The starting design is an antibody Fv modelled against a putative bacterial acetyltransferase. Structures and outcomes here are computed rather than measured, with each change in binding reflecting how a structure prediction model rates that variant's interface.

Target: MSTQQDVPGDAQRPEPEIHDEPGLRLVDNTTSGRVELWLDQTFIGFEGVEKHPDGTLELQHTIIDERHGRQGYARTLVTLLLEACQAAGVLVRPTCTYVQDYLERFPQYRSAVAD

Starting Fv: VH: EVQLVESGGGLVQPGGSLRLSCAASGFTFSDHSLNWVRQAPGKGLEWVGEIRRKSQGYTTHYAESVKGRFTISRDDSKNSLYLQMNSLKTEDTAVYYCARLRPPDGGPLSENEKKGPWGQGTTVTVSS VL: DIVMTQTPLSLSVTPGQPASISCKSSQSFLKILADMMFNWVLQKPGQSPQRLIYEATKRDSGVPDRFSGSGSGTDFTLKISRVEAEDVGVYYCMQRVGGATFGQGTKLEIK

HC and LC mark the antibody's heavy and light chains, and numbering is sequential along each chain. CDR-L1 lies across several target strands and a helix. LC Leu30, Lys31 and Ile32 gather around target Asp28, while LC Leu33, Met36 and Met37 surround target Val90. CDR-L3 meets the helix end at target Ala87 and Ala88. CDR-H3 reaches the target loops carrying Asp54, Gly89 and Leu91, and CDR-H2 touches target Leu91 and Asp115. Each candidate adds one mutation to the baseline, meaning the best design so far.

The first candidate, LC Gly98Ile in CDR-L3, is expected to leave affinity about the same. The glycine forms a backbone-to-backbone hydrogen bond with target Ala87, whereas isoleucine finds no lasting contact. That bond seems dispensable in this setting, but nothing is gained and glycine stays.

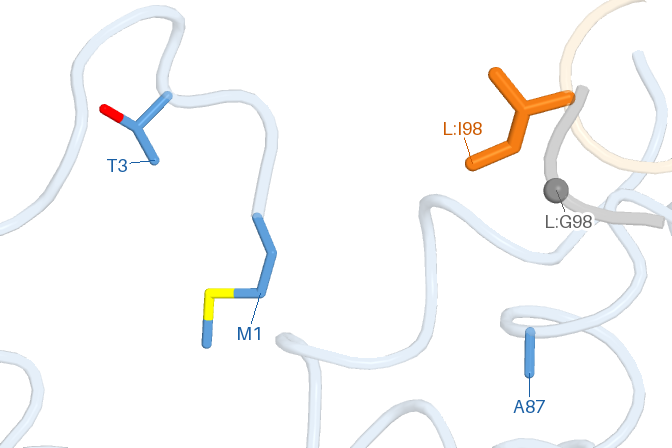
LC Gly98Ile with target Met1, Thr3 and Ala87, showing the old residue in gray, the new one in orange and the target's in blue. Dashes in these pictures mark polar contacts in a single prediction; the text goes by what most predictions agree on, which may be fewer bonds.

LC Ile32Tyr, in CDR-L1, is expected to reduce affinity. Isoleucine hydrogen bonds through its backbone to target Asp28 and rests against target Asp28, Lys51 and Leu57. With tyrosine, the model cannot place the antibody reliably. The long aromatic side chain may fit poorly where a compact aliphatic one sits.

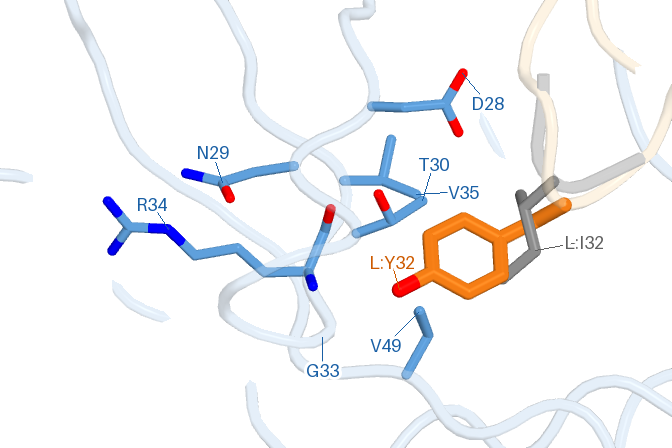
LC Ile32Tyr with target residues including Asp28, Thr30, Val35 and Val49.

In CDR-H3, HC Gly106Tyr is expected to reduce affinity. Glycine's backbone hydrogen bonds to target Asp54, which tyrosine only grazes. The antibody also shifts, losing the HC Ser55 bond to target Asp115 and the HC Pro103 contact with target Asp54. Accommodating the ring probably disturbs how the heavy chain sits.

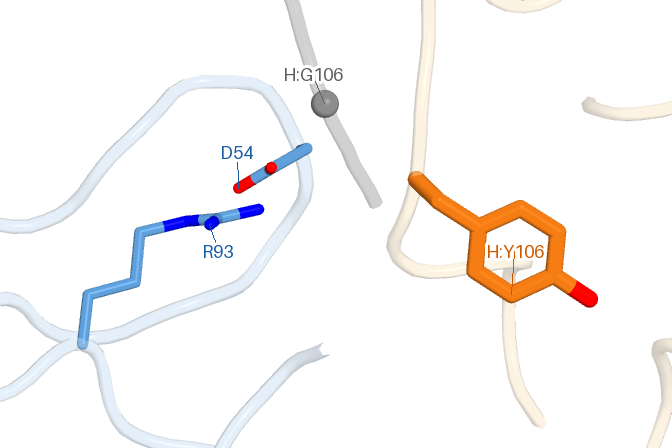
HC Gly106Tyr with target Asp54 and Arg93.

LC Leu30Lys is expected to reduce affinity sharply. This CDR-L1 leucine lies against target strand residues Leu26, Val27, Asp28 and Val35, and the lysine candidate has no dependable binding orientation. Despite the nearby aspartate, the patch is mostly hydrophobic, so the likely cost is pulling a charged group away from water.

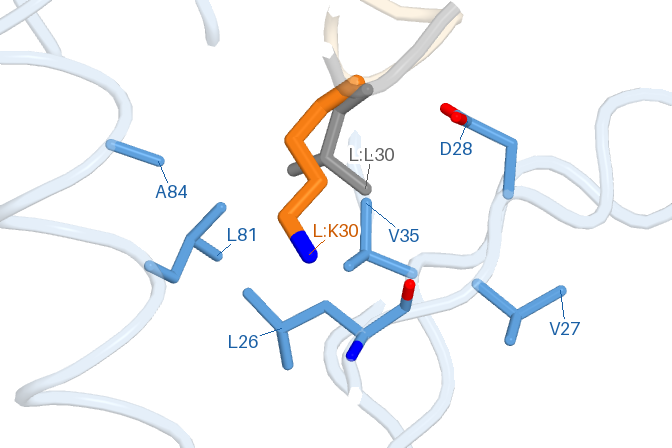
LC Leu30Lys overlaid on the baseline pose, with target Leu26, Val27, Asp28 and Val35.

One position along, LC Lys31Ser is expected to reduce affinity. Both residues hydrogen bond to target Asp28 through the backbone, and serine replaces lysine's packing against it with another hydrogen bond. Farther away, however, HC Arg102 loses its bond to target Gly89, and HC Pro103 and Gly106 lose their hold on target Asp54. The local gain apparently fails to cover those losses.

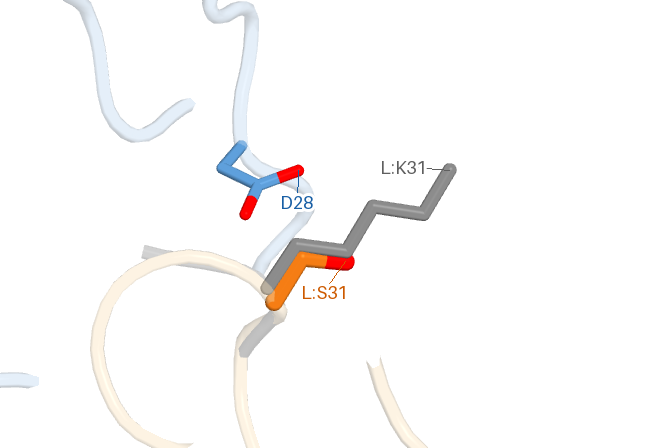
LC Lys31Ser beside target Asp28.

The charge reversal LC Lys31Glu is expected to reduce affinity as well. The backbone bond to target Asp28 survives, but a negative side chain now sits near that aspartate in place of a positive one, making repulsion a plausible contributor. HC Ser55 also loses its bond to target Asp115.

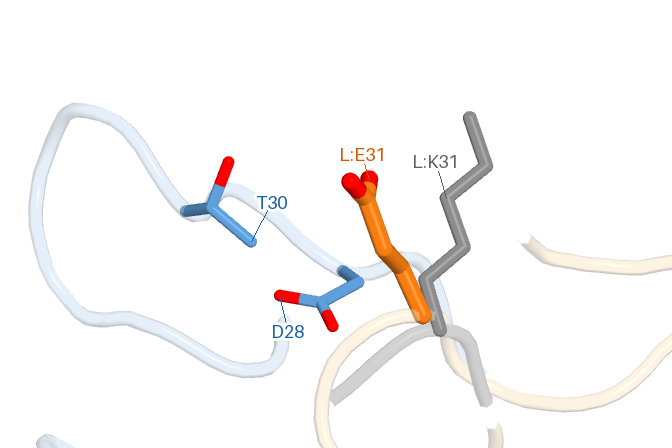
LC Lys31Glu with target Asp28 and Thr30.

LC Ile32Gln is expected to reduce affinity greatly. Isoleucine's contacts with target Asp28, Lys51 and Leu57 give way to a complex too uncertain to interpret. A flexible polar amide is presumably a poor substitute for branched hydrocarbon next to the target leucine.

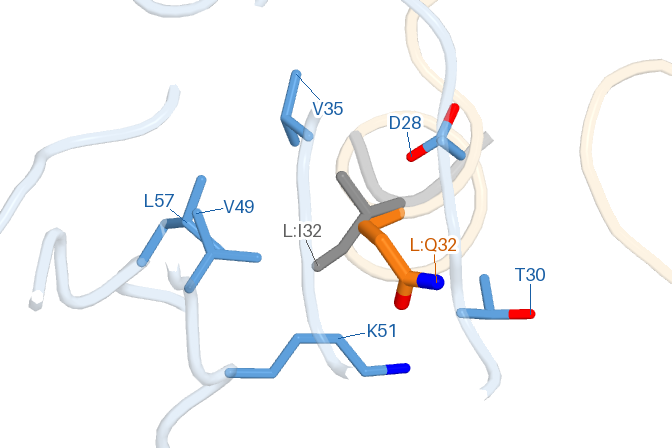
LC Ile32Gln superimposed on the baseline pose, with target Asp28, Val35, Val49, Lys51 and Leu57.

Back in CDR-H3, HC Asp105Arg is expected to reduce affinity. Aspartate leans on target Leu91, while arginine keeps no consistent partner. The antibody moves, and the contacts of HC Ser55 with target Asp115 and HC Pro103 with target Asp54 disappear. Arginine may simply be too long for this spot.

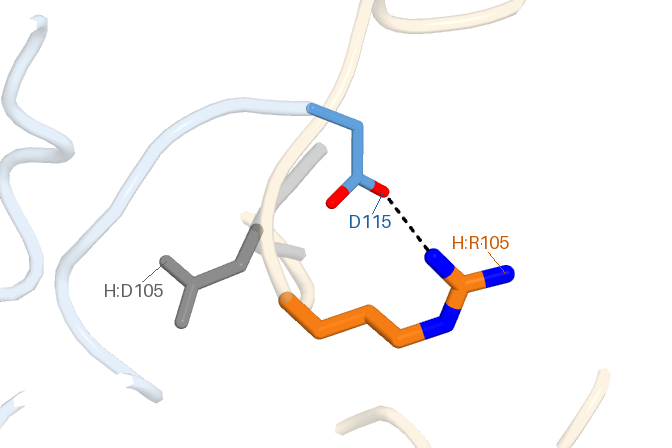
HC Asp105Arg with target Asp115, the baseline antibody overlaid on the new pose.

LC Leu33Thr, in CDR-L1, is expected to reduce affinity by a wide margin. Leucine nestles among target Ala84, Cys85, Ala88 and Val90, a nonpolar patch where the helix runs into a loop. The threonine candidate cannot be positioned with confidence. Being shorter and more polar, threonine probably covers that patch poorly.

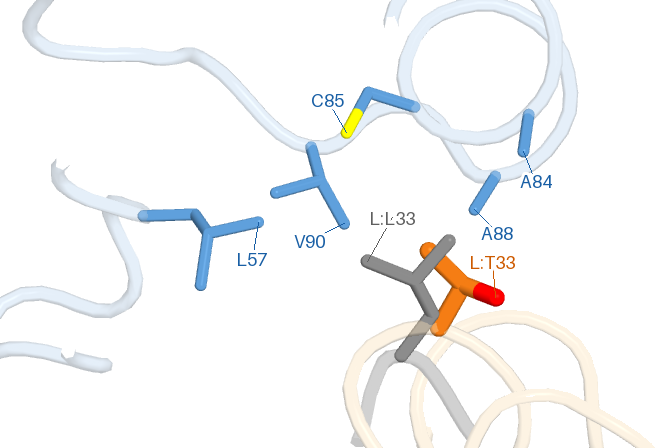
LC Leu33Thr with target Leu57, Ala84, Cys85, Ala88 and Val90.

LC Ile32Arg is expected to reduce affinity severely. Arginine could in principle pair with target Asp28, but no trustworthy arrangement emerges to replace isoleucine's packing there and against target Lys51 and Leu57. Together with tyrosine and glutamine, this suggests the position needs a compact, nonpolar side chain.

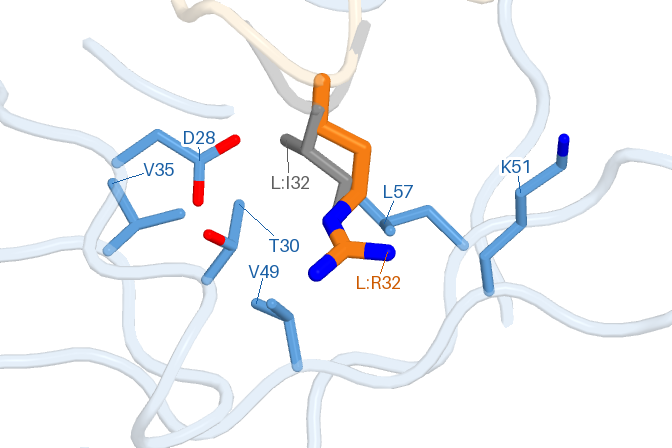
LC Ile32Arg with target Asp28, Val35, Val49, Lys51 and Leu57.

In CDR-L3, LC Arg96Gly is expected to enhance affinity, and it becomes the baseline. Arginine and glycine each only brush target Ala88, while HC Pro103 loses its packing and HC Gly106 its hydrogen bond with target Asp54. The contacts do not explain the gain, though removing a bulky side chain might let the loop settle more comfortably.

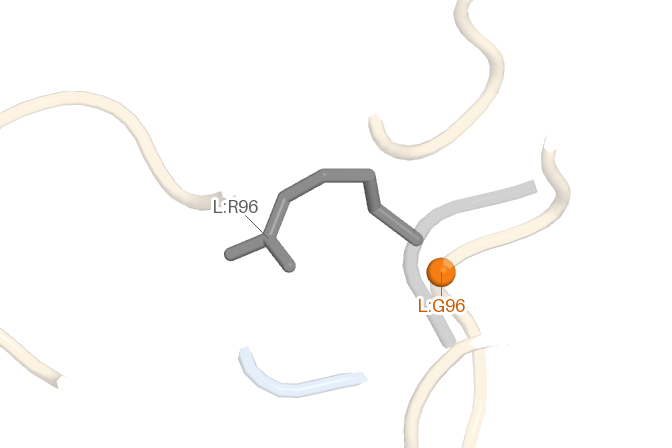
LC Arg96Gly, with no target residue near enough to be drawn.

On that baseline, LC Leu33Glu is expected to reduce affinity steeply. Leucine's fit against target Ala84, Cys85, Ala88 and Val90 is replaced by an unreliable placement. Those residues offer a carboxylate no opposite charge, so, as with threonine, the likely problem is polarity on a hydrophobic surface.

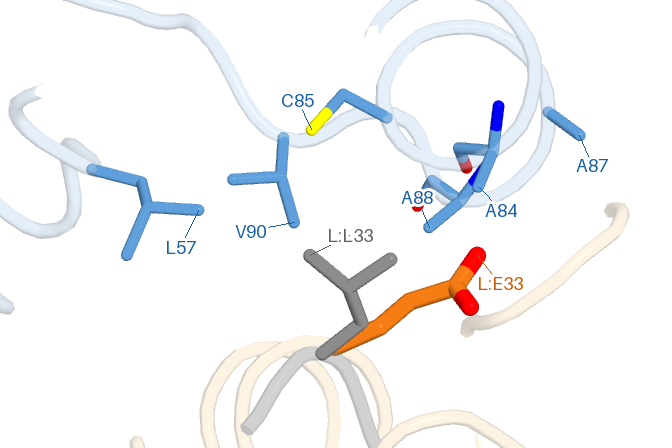
LC Leu33Glu laid over the baseline pose, with target Ala84, Cys85, Ala88 and Val90.

HC Gly106Pro is expected to leave affinity essentially unchanged. In this baseline the glycine only skims target Asp54 and Arg93, whereas proline sits against target Thr56 and Leu91. HC Arg52 gains a bond to the backbone of target Ala87 and LC Met37 reaches target Ala88, but HC Gln56 comes off target Leu91. The changes seem to cancel, and proline is not carried forward.

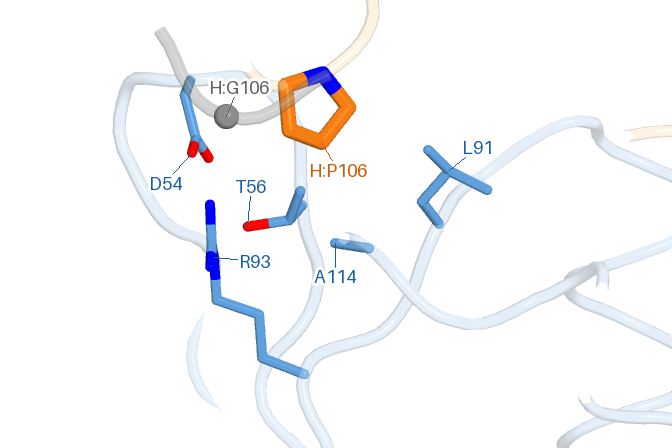
HC Gly106Pro with target Asp54, Thr56, Leu91 and Arg93.

HC Asp105Ser is expected to enhance affinity greatly and joins the baseline. The aspartate touches target Leu91 and bonds to the backbone of target Asp115, which puts two negative charges close together. Serine keeps the Leu91 packing and instead hydrogen bonds to the backbones of target Gly55 and Leu91. A small, neutral, polar residue plausibly relieves the repulsion while linking the two target loops.

The surroundings adjust too. HC Gly106 gains a backbone-to-backbone bond with target Asp54, and HC Arg52 bonds to the backbone of target Ala87. LC Met37 trades target Val90 for Ala88, and LC Met36 leaves target Thr56.

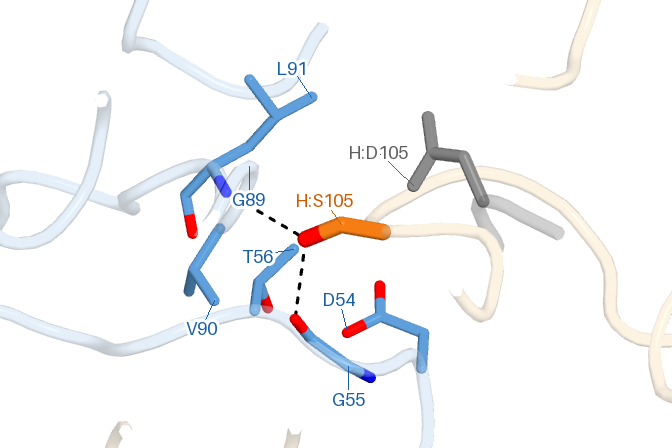
HC Asp105Ser with target Asp54, Gly55, Thr56 and Leu91, the previous antibody overlaid on the new pose.

LC Lys31Arg is expected to reduce affinity. Arginine preserves the positive charge, the backbone bond and the packing at target Asp28, and it adds a contact with target Thr30. Nothing in those contacts accounts for the decline, but charge alone is evidently not enough to stand in for lysine.

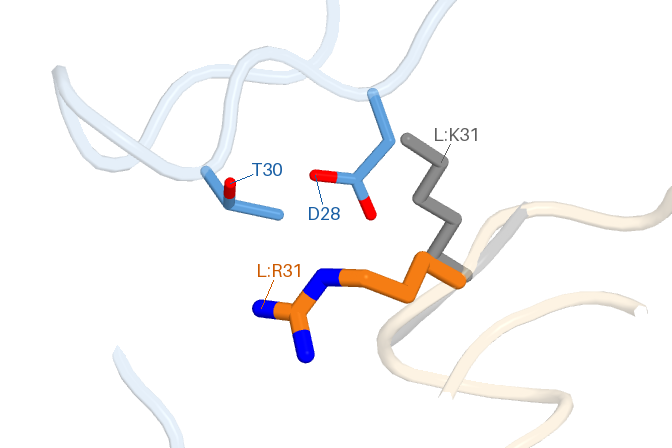
LC Lys31Arg with target Asp28 and Thr30.

LC Met37Ala, in CDR-L1, is expected to enhance affinity and is carried forward. Methionine rests on target Ala88, which alanine hardly reaches. Meanwhile HC Arg102 gains packing against target Gly89 and LC Val97 against target Ala87, although HC Arg52 loses its bond to that alanine's backbone. Trimming the side chain may let neighboring loops close around the helix end.

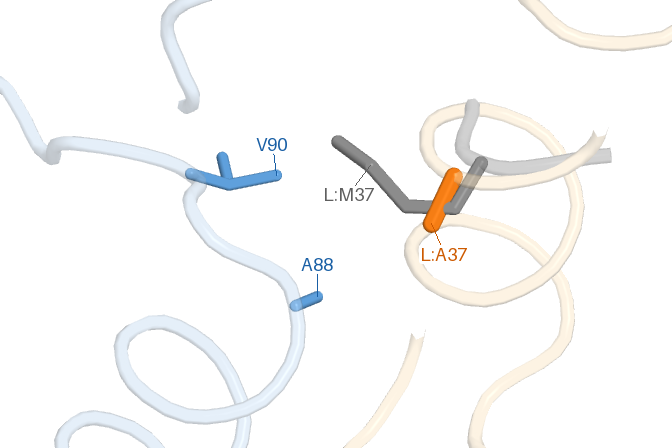
LC Met37Ala with target Ala88 and Val90.

LC Gly96Tyr is expected to reduce affinity, so glycine stays. Either residue makes only glancing contact with target Ala87 and Ala88. With tyrosine, though, LC Val97 loses its packing against both, and HC Arg102 no longer packs against target Gly89. Since glycine also outranks arginine here, bulk at this position probably interferes indirectly.

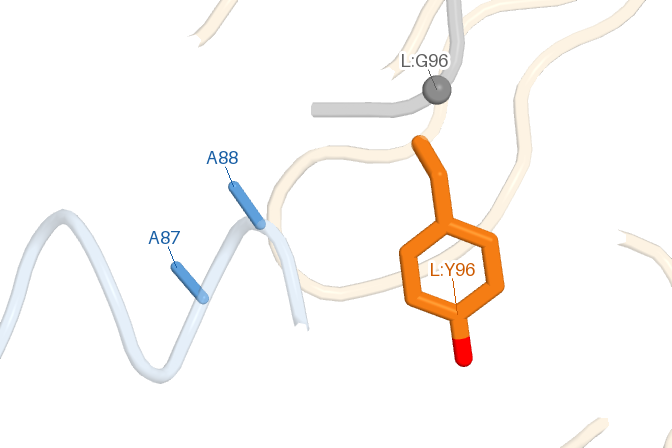
LC Gly96Tyr with target Ala87 and Ala88.

The best design in the series combines HC Asp105Ser, LC Met37Ala and LC Arg96Gly. This combination is expected to enhance affinity greatly over the start, and its interface is predicted with confidence.

Final Fv: VH: EVQLVESGGGLVQPGGSLRLSCAASGFTFSDHSLNWVRQAPGKGLEWVGEIRRKSQGYTTHYAESVKGRFTISRDDSKNSLYLQMNSLKTEDTAVYYCARLRPPSGGPLSENEKKGPWGQGTTVTVSS VL: DIVMTQTPLSLSVTPGQPASISCKSSQSFLKILADMAFNWVLQKPGQSPQRLIYEATKRDSGVPDRFSGSGSGTDFTLKISRVEAEDVGVYYCMQGVGGATFGQGTKLEIK

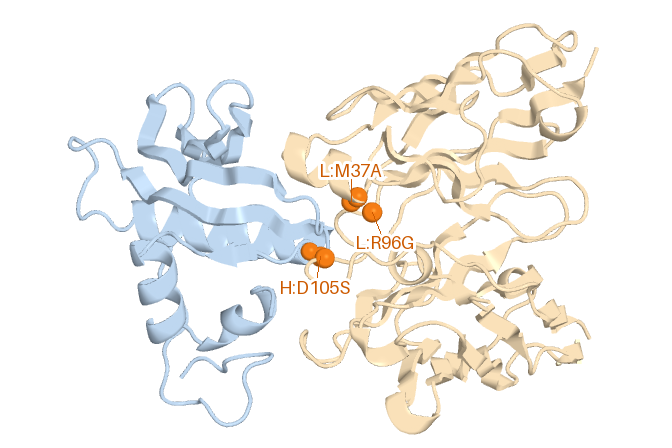
The whole final complex, with the target in pale blue, the antibody in pale orange and the side chains that differ from the start as orange spheres.

For this target, the predictions favor an aliphatic core in CDR-L1. LC Leu30 covers the target strands around Leu26 and Val35, LC Ile32 meets target Leu57, and LC Leu33 fills the patch formed by target Ala84, Cys85, Ala88 and Val90. The backbones of LC Lys31 and Ile32 hold target Asp28, with lysine preferred over serine, glutamate and arginine at LC 31. LC Met36 adds packing against target Lys51, Gly55 and Val90, though no candidate tests it.

Around that core, the predictions favor small residues and hydrogen bonds to the target's backbone. HC Ser105 bridges target Gly55 and Leu91, and HC Gly106 pairs with target Asp54. Alanine at LC 37 and glycine at LC 96 appear to leave room at the helix end, where LC Val97 covers target Ala87 and Ala88, and HC Arg52 and Arg102 bond to the backbones of target Gln86 and Ala88, respectively.

The largest predicted penalties come from polar or charged replacements at LC 30, 32 and 33, so avoid those first. The predictions also disfavor tyrosine at LC 32 or HC 106, an acidic side chain beside target Asp28, aspartate or arginine at HC 105, and bulk at LC 96.